User: The target is a bacterial putative pre-16S rRNA nuclease: MRILCLDIGEKRIGVAISDEEALFARGLKSIERDGKEIERIKKLIEEYNVGEIVFGLPLRLDGSMSTQTEKTLSFIENLKKHISLPFIPWDERLTTKQAESILLQADLSRKKRKKLIDKLSAQIILQNYLDSKNIKKNLSEEIEL

The starting design is a 93-residue minibinder: SRLKRFIIRSLEEFIEKFGGNPRARRILEALLNAVETGSPRMEDDYRDFFRFFGGDNEEEEDYVELNSDEGDYADIMFFAFMMERYLELRRQQ

In silico complex, binder last:
Amino acid sequence: MRILCLDIGEKRIGVAISDEEALFARGLKSIERDGKEIERIKKLIEEYNVGEIVFGLPLRLDGSMSTQTEKTLSFIENLKKHISLPFIPWDERLTTKQAESILLQADLSRKKRKKLIDKLSAQIILQNYLDSKNIKKNLSEEIEL
Amino acid sequence: SRLKRFIIRSLEEFIEKFGGNPRARRILEALLNAVETGSPRMEDDYRDFFRFFGGDNEEEEDYVELNSDEGDYADIMFFAFMMERYLELRRQQ
Repeated sequence: MRILCLDIGEKRIGVAISDEEALFARGLKSIERDGKEIERIKKLIEEYNVGEIVFGLPLRLDGSMSTQTEKTLSFIENLKKHISLPFIPWDERLTTKQAESILLQADLSRKKRKKLIDKLSAQIILQNYLDSKNIKKNLSEEIEL
Repeated sequence: SRLKRFIIRSLEEFIEKFGGNPRARRILEALLNAVETGSPRMEDDYRDFFRFFGGDNEEEEDYVELNSDEGDYADIMFFAFMMERYLELRRQQ
């Protein structure tokens, strides 16, 4: 069973998928917001045998809801009408900054950063979620030196 | 550990992909060896990796041209994210 992550933007949805052991995230091609996105998400669920969906929750830094938060939740409620899998919100306040920080350290142009951030953000959201699930299980096994 | 194994496999993959450039090969092999042996130079070797692969350094004569396909840059940046987490975990030890 794999975990699918969605980072819902206005033009595109960033997509990442876990391995079968739910240890590491891999980025997939973004989904266009062109009216066919639900069909494409259902196809991914079948292709990868997805058992759980994580989505980025774009809160303001103080934790309050924004207009983007409301748009994201509205899209998710629509997805739930078509998909009967667990939907897990993930607070992306730190994740978005992590993605931007890495890209800024790379000294890339603003245009290149914008192209990469959607895919990278979905990967980082999913990886943070996977790490949180596994922290209490066996942190010492991940730090073998 | 599975994180260490992921990092090693990623570096081996980058060596296959970019190792035709001699400077890229030296940087990647140094970092790979540092990770495999637990070297105290690991953070220095990672910084060399990030400086070489992570920027638009078209002015440098021996830079490697990453495929302008967004896949290469995304792979490098995700590796950087994971490597920084690995280094963080090591420092907590």

Where do they meet?

Expert: Every structure and outcome here is computed, and none is measured experimentally. The binder's fourth helix lies against a helical target surface that includes Leu103, Leu116, Leu120, Ile124 and Gln127. Its first helix reaches target Phe24 on a neighbouring strand, and its third meets target Gln105 and Ala106.

User: Does changing the binder's phenylalanine 50 to leucine, serine 68 to aspartate and phenylalanine 78 to glutamine reduce its affinity?

Expert: Phe50 rests on target Gln105 and Ala106, Ser68 has no lasting partner, and Phe78 lies against target Leu120, Gln123 and Gln127. Together, the changes greatly raise predicted affinity, so this variant becomes the current lead, on which further changes are made. Leu50 keeps the same partners, Asp68 forms a salt bridge with target Lys119, and Gln78 hydrogen-bonds to the backbone of target Ala25. The new polar pairings probably help, though no single change can be credited.

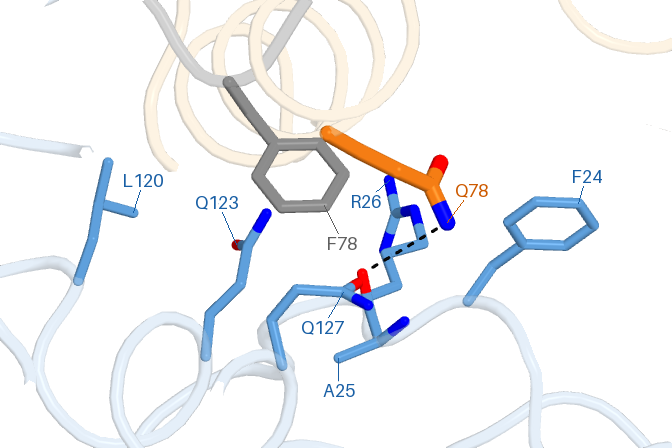
Phenylalanine 78 to glutamine near target Ala25 and Gln123, with the old side chain gray, the new one orange and target residues blue. Only one of the repeated predictions is pictured each time, with dashes for its possible hydrogen bonds; the text goes by what most predictions agree on, which may be fewer bonds.

User: Binder Asp56 makes a salt bridge with target Lys112. How does aspartate 56 to methionine affect recognition?

Expert: Predicted recognition is essentially the same, and the lead stands. Methionine only grazes target Leu108, suggesting that this loop's salt bridge is dispensable.

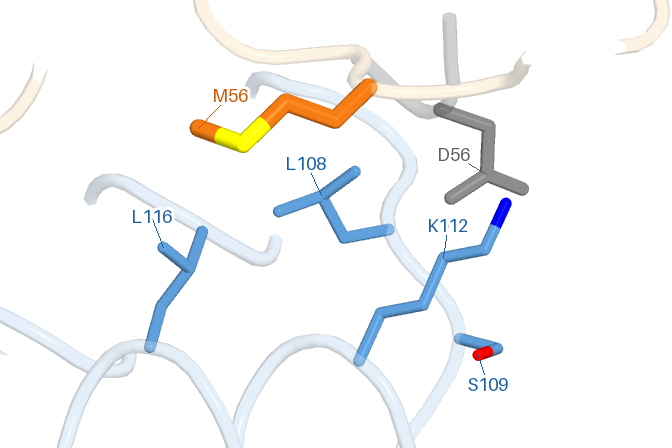
Aspartate 56 to methionine near target Leu108 and Lys112.

User: Binder Asp75 pairs with target Arg26. Should we expect aspartate 75 to glutamine to improve the binder?

Expert: No, expect no meaningful difference, so Asp75 stays. Glutamine rests against Arg26, which also gains a hydrogen bond from binder Gln78, perhaps offsetting the lost salt bridge.

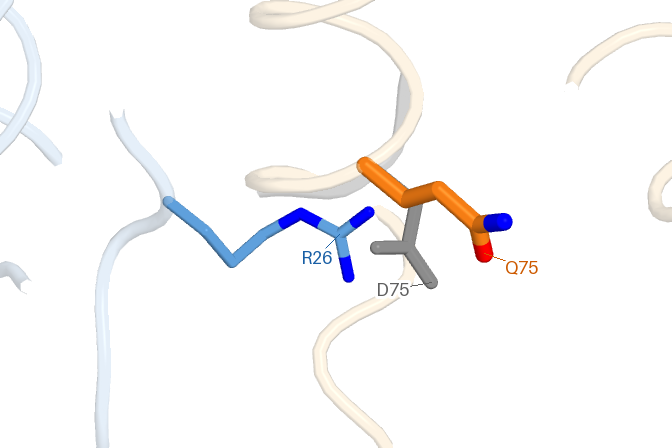
Aspartate 75 to glutamine beside target Arg26.

User: With phenylalanine 81 to alanine, would the complex be more or less stable?

Expert: The binder's ring sits among target Gln98, Ala99, Ile102, Ile124 and Gln127. Without it, the complex is predicted to be far less stable. Alanine just brushes Ile102 and probably leaves this pocket largely empty.

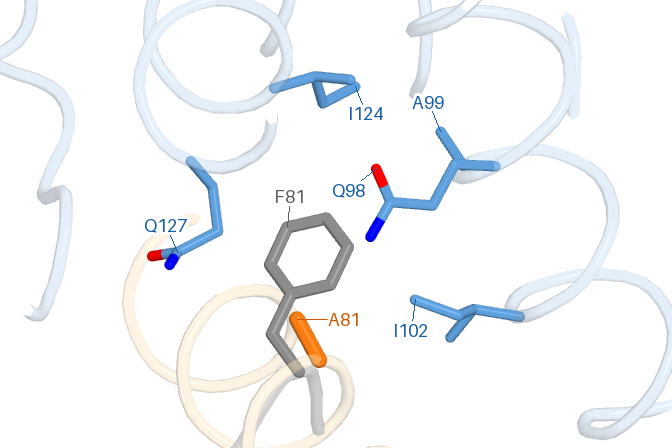
Phenylalanine 81 to alanine among target Ile102, Ile124 and Gln127.

User: Binder Glu84 touches target Ile102 and hydrogen-bonds to Gln105. Does glutamate 84 to leucine reduce affinity?

Expert: Yes, predicted affinity falls sharply. Leucine still touches Ile102 but cannot make the hydrogen bond, so the polar tip appears to matter.

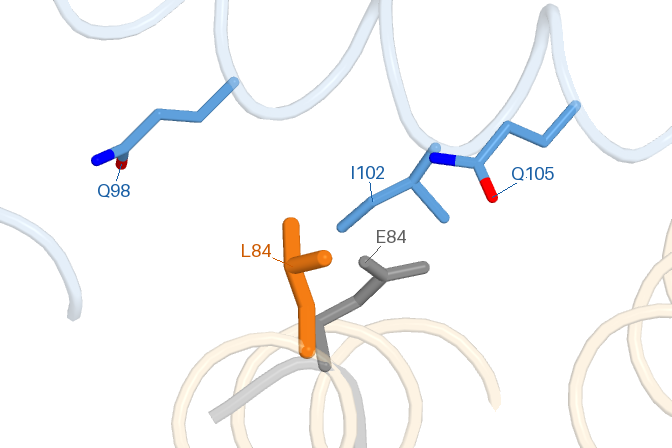
Glutamate 84 to leucine near target Ile102 and Gln105.

User: Binder Leu89 leans on target Ile143. What does leucine 89 to tyrosine do to recognition?

Expert: Modelled recognition looks much the same, and leucine stays. Tyrosine finds no steady partner and binder Tyr86 also loses Ile143, so these peripheral contacts seem to contribute little.

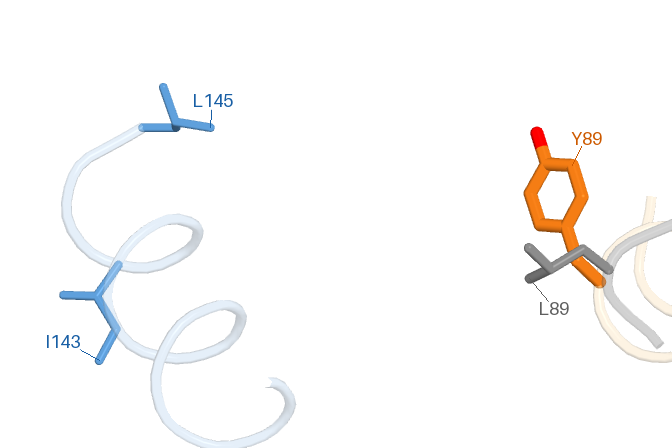
Leucine 89 to tyrosine near target Ile143 and Leu145.

User: Binder Ala80 sits against target Ile102. If we introduce alanine 80 to tryptophan, should the binder improve?

Expert: No, expect a large decline. Tryptophan reaches target Leu103 as well as Ile102, but its bulk may keep the helices from seating closely.

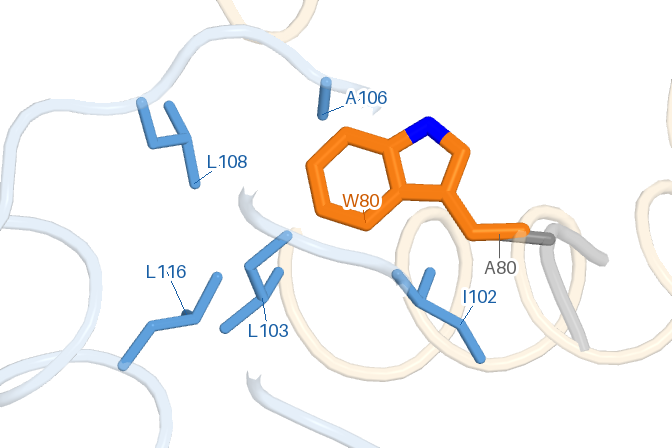
Alanine 80 to tryptophan near target Ile102 and Leu103.

User: Would alanine 74 to isoleucine make the complex more or less stable?

Expert: Binder Ala74 lies against target Gly27, and its backbone hydrogen-bonds to target Gln123. The variant's complex is predicted to be much less stable. Isoleucine keeps both contacts and adds target Leu120, so lost contacts are not the explanation. A branched side chain may crowd this close approach to the strand.

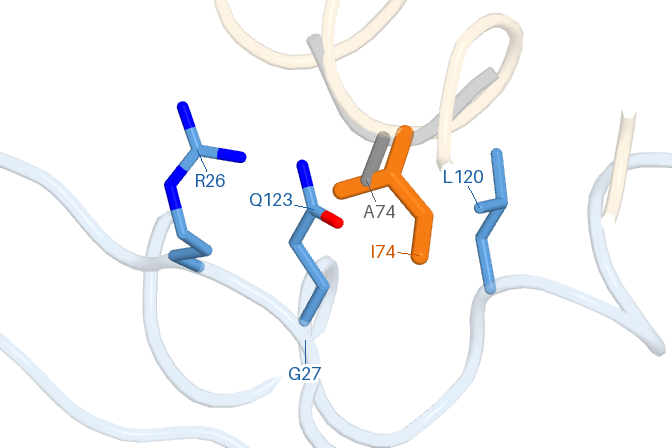
Alanine 74 to isoleucine near target Gly27, Leu120 and Gln123.

User: Does combining leucine 3 to valine, alanine 74 to leucine and glutamate 84 to lysine reduce affinity?

Expert: Leu3 skims target Leu139, Ala74 meets target Gly27 and Gln123, and Glu84 meets target Ile102 and Gln105. Predicted affinity drops steeply. The binder cannot be placed reliably, so its new contacts are unknown, though crowding at 74 and charge reversal at 84 are plausible causes.

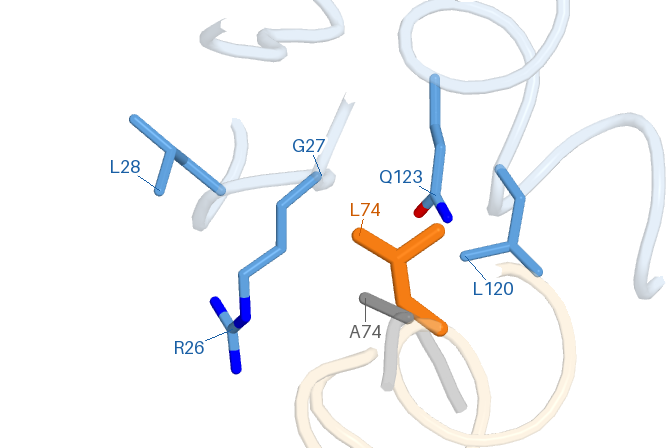
Alanine 74 to leucine near target Gly27 and Gln123, with the variant laid onto the current lead's pose.

User: Help me understand how lysine 4 to tyrosine, arginine 51 to tryptophan and aspartate 68 to tyrosine together affect recognition.

Expert: Lys4 has no regular partner, Arg51 skims target Gln105, Ala106 and Asp107, and Asp68 pairs with target Lys119. Predicted recognition suffers badly. Neither tyrosine settles on the target, and tryptophan only brushes Ala106 and Asp107. Losing the salt bridge may contribute, but its effect is not isolated.

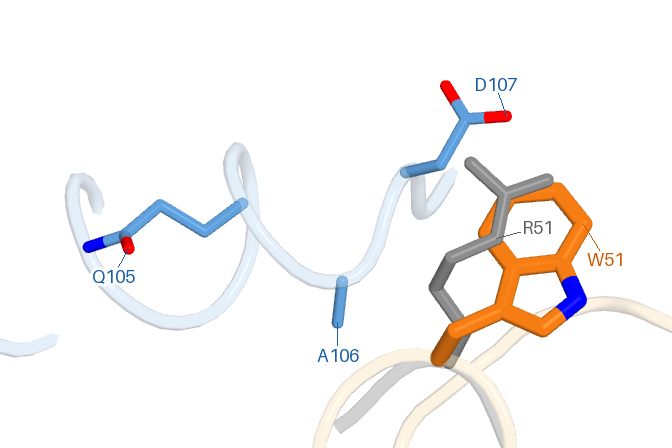
Arginine 51 to tryptophan near target Gln105, Ala106 and Asp107.

User: Should we expect improvement from serine 1 to phenylalanine, phenylalanine 6 to asparagine and phenylalanine 81 to aspartate?

Expert: Ser1 grazes the target's tail, Phe6 rests on target Phe24, and Phe81 fills the pocket by target Ile102 and Ile124. Expect a decline. Asn6 loses contact, while Asp81 hydrogen-bonds to target Gln98 and touches Gln127, giving up the hydrophobic partners. Phe1 gains target Glu21, Leu23 and Glu142, which may soften the loss.

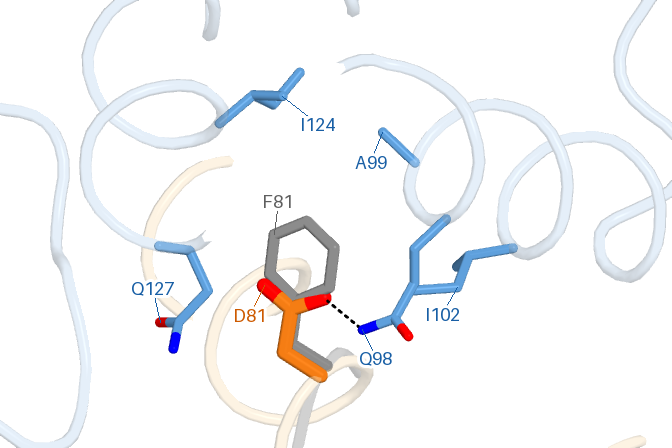
Phenylalanine 81 to aspartate among target Gln98, Ile102 and Gln127.

User: Binder Arg51 lightly touches target Gln105, Ala106 and Asp107. With arginine 51 to valine alone, is the complex more or less stable?

Expert: About equally stable in the prediction, so arginine stays. Valine skims Gln105 and Ala106, consistent with a rim position that contributes little.

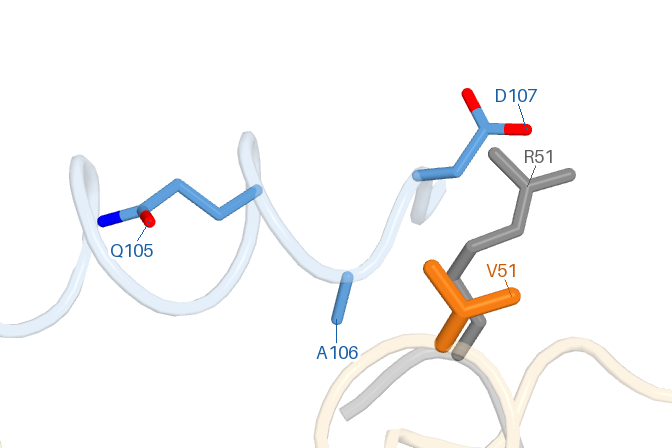
Arginine 51 to valine near target Gln105, Ala106 and Asp107.

User: Do serine 1 to lysine, arginine 51 to lysine and leucine 89 to isoleucine together reduce affinity?

Expert: Ser1 and Arg51 make glancing contacts around target Glu142 and Ala106 respectively, and Leu89 rests on target Ile143. Predicted affinity is much lower. Yet Lys1 makes a backbone hydrogen bond with Glu142, Lys51 forms a salt bridge with target Asp107, and Ile89 keeps Ile143. The contacts do not explain this result.

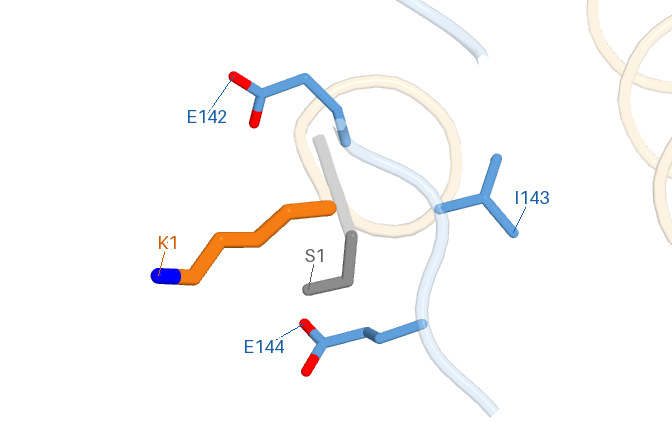
Serine 1 to lysine near target Glu142, Ile143 and Glu144.

User: Binder Gln78 hydrogen-bonds to the backbone of target Ala25. What is the effect of glutamine 78 to tryptophan on recognition?

Expert: Recognition is predicted to suffer greatly. Tryptophan touches target Ala25, Gln123, Ile124 and Gln127, but the hydrogen bond disappears and binder Ala74 leaves target Gly27. The large ring probably shifts the helix.

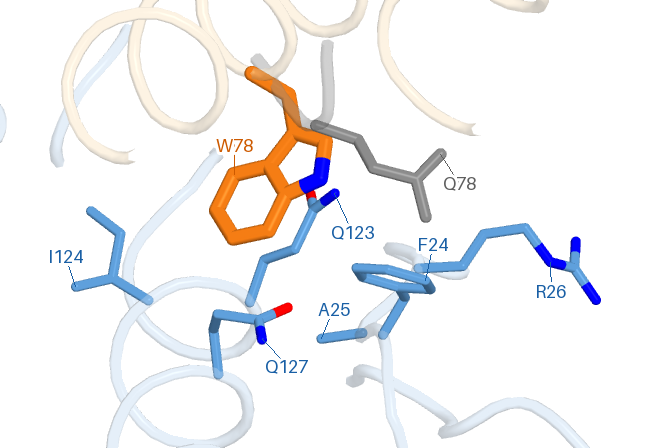
Glutamine 78 to tryptophan near target Ala25, Gln123 and Gln127.

User: Binder Ala74 meets target Gly27 and Gln123. Should alanine 74 to leucine, on its own, improve the binder?

Expert: No, expect a steep decline. Leucine loses both partners and lies against target Lys119 and Leu120 instead. As with isoleucine, the space seems too tight for a larger side chain.

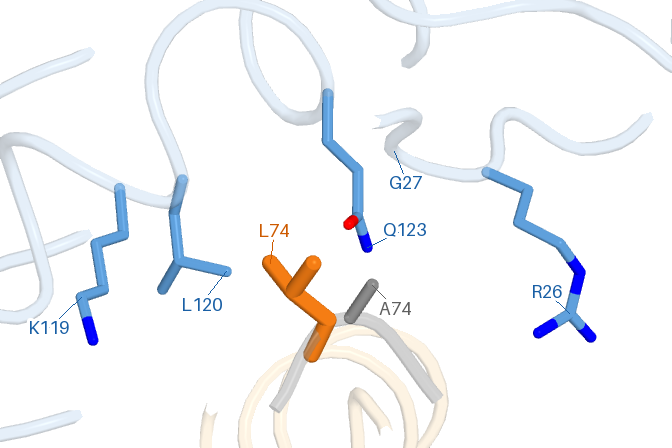
Alanine 74 to leucine near target Gly27, Lys119 and Leu120.

User: Would phenylalanine 53 to leucine, tyrosine 73 to glycine and glutamine 78 to arginine leave the complex more or less stable?

Expert: Phe53 has no lasting target contact, Tyr73 covers target Leu116 and Leu120, and Gln78 bonds to target Ala25. The predicted complex is far less stable, with no dependable arrangement to read contacts from. Glycine may remove packing and loosen the helix, and arginine may sit poorly near target Arg26, but these effects cannot be separated.

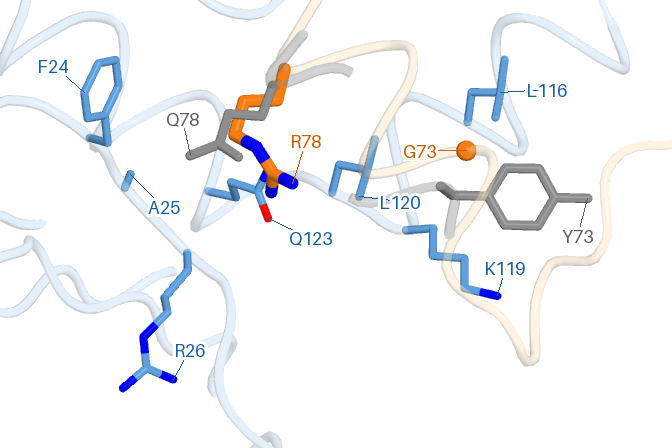
Glutamine 78 to arginine and tyrosine 73 to glycine near target Ala25, Arg26, Leu116 and Leu120.

User: Binder Gly54 just grazes target Ala106 and Leu108. Does glycine 54 to leucine reduce affinity?

Expert: No, it raises predicted affinity, and this variant becomes the current lead. Leucine lightly touches target Ile102, Leu103, Ala106, Leu108 and Leu116, while binder Asp56 gains a hydrogen bond to the backbone of target Ser109. Leucine may shield this hydrophobic patch and steady the third helix better than flexible glycine.

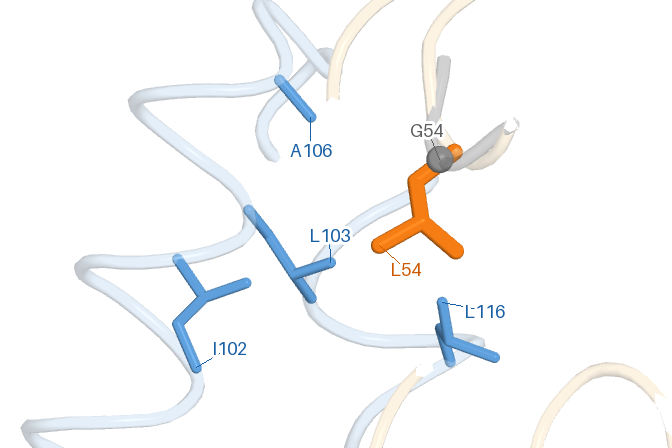
Glycine 54 to leucine near target Ile102, Leu103, Ala106 and Leu116.

User: How does recognition respond to phenylalanine 6 to arginine, glutamine 78 to tyrosine and phenylalanine 81 to leucine?

Expert: Phe6 touches target Phe24, Gln78 bonds to target Ala25, and Phe81 fills its pocket. Predicted recognition suffers relative to the new lead. Arg6 forms salt bridges with target Asp19 and Glu21, Tyr78 lies along target Phe24, Ala25 and Arg26, and Leu81 retains only target Ile102 and Gln127. The lost hydrogen bond and emptier pocket may outweigh the gains.

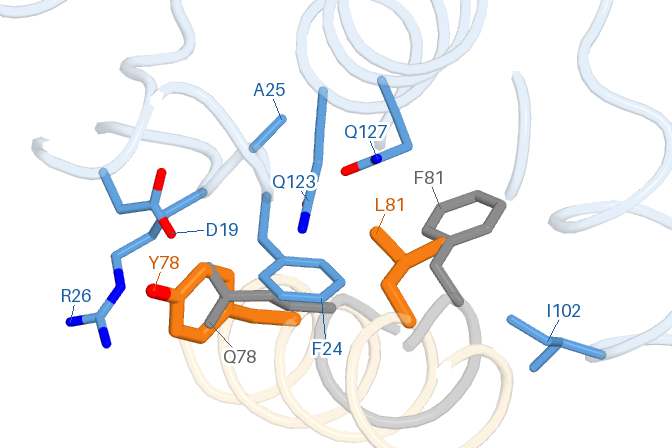
Phenylalanine 81 to leucine and glutamine 78 to tyrosine near target Ala25, Ile102 and Gln127.

User: If we introduce asparagine 33 to aspartate, glutamine 78 to tyrosine and glutamate 84 to threonine, should the binder improve?

Expert: Asn33 has no steady target partner, while Gln78 and Glu84 hydrogen-bond to target Ala25 and Gln105 respectively. Expect a large decline. Asp33 stays unengaged, Tyr78 again lies along the strand, and Thr84 scarcely reaches target Ile102. Losing both hydrogen bonds is a plausible cause.

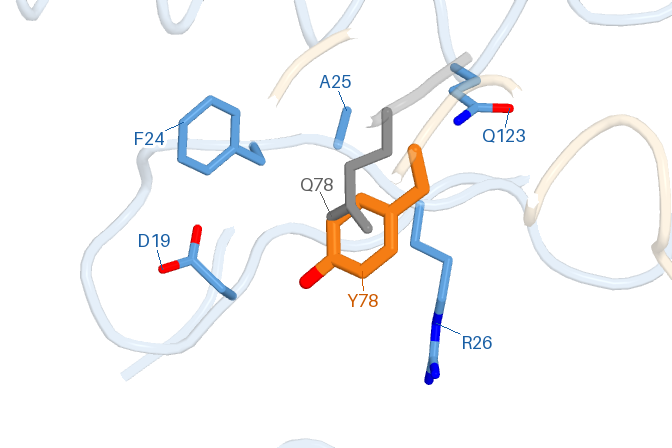
Glutamine 78 to tyrosine near target Phe24, Ala25 and Arg26.

User: Which design comes out best overall?

Expert: The one carrying phenylalanine 50 to leucine, glycine 54 to leucine, serine 68 to aspartate and phenylalanine 78 to glutamine. It is predicted to bind far better than the start, with a confidently modelled interface.

Its sequence is: SRLKRFIIRSLEEFIEKFGGNPRARRILEALLNAVETGSPRMEDDYRDFLRFFLGDNEEEEDYVELNDDEGDYADIMQFAFMMERYLELRRQQ

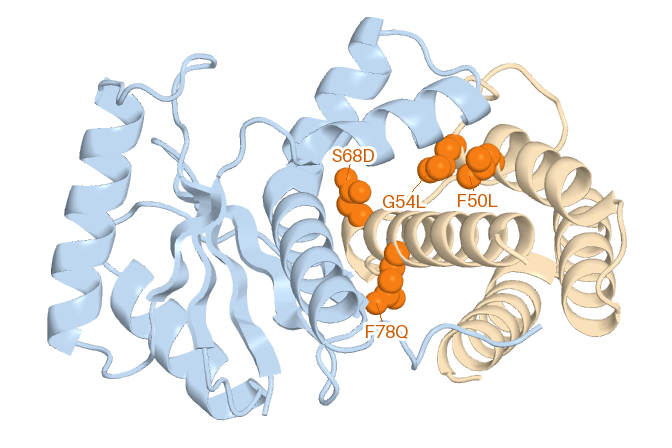
The whole final complex, with the target pale blue, the binder pale orange and side chains that differ from the start as orange spheres.

User: What does this target want from a binder?

Expert: The predictions favor a closely seated fourth helix. It carries an aromatic Phe81 in the pocket by target Ile102 and Ile124, small alanines at 74 and 80 against target Gly27 and Ile102, and hydrogen bonds from Gln78 to the target's Ala25 backbone and from Glu84 to target Gln105. Alongside it, they favor a hydrophobic Leu54 over the patch around target Leu103. Leu50 and the salt bridge from Asp68 to target Lys119 belong to the best design, though neither is tested alone.

Binder positions 51, 56, 75 and 89 tolerate the single changes tried. The predictions argue against bulk at 74, 78 or 80, a smaller side chain at 81, and losing the hydrogen bond at 84. At this site, touching more target residues often comes with a worse predicted fit.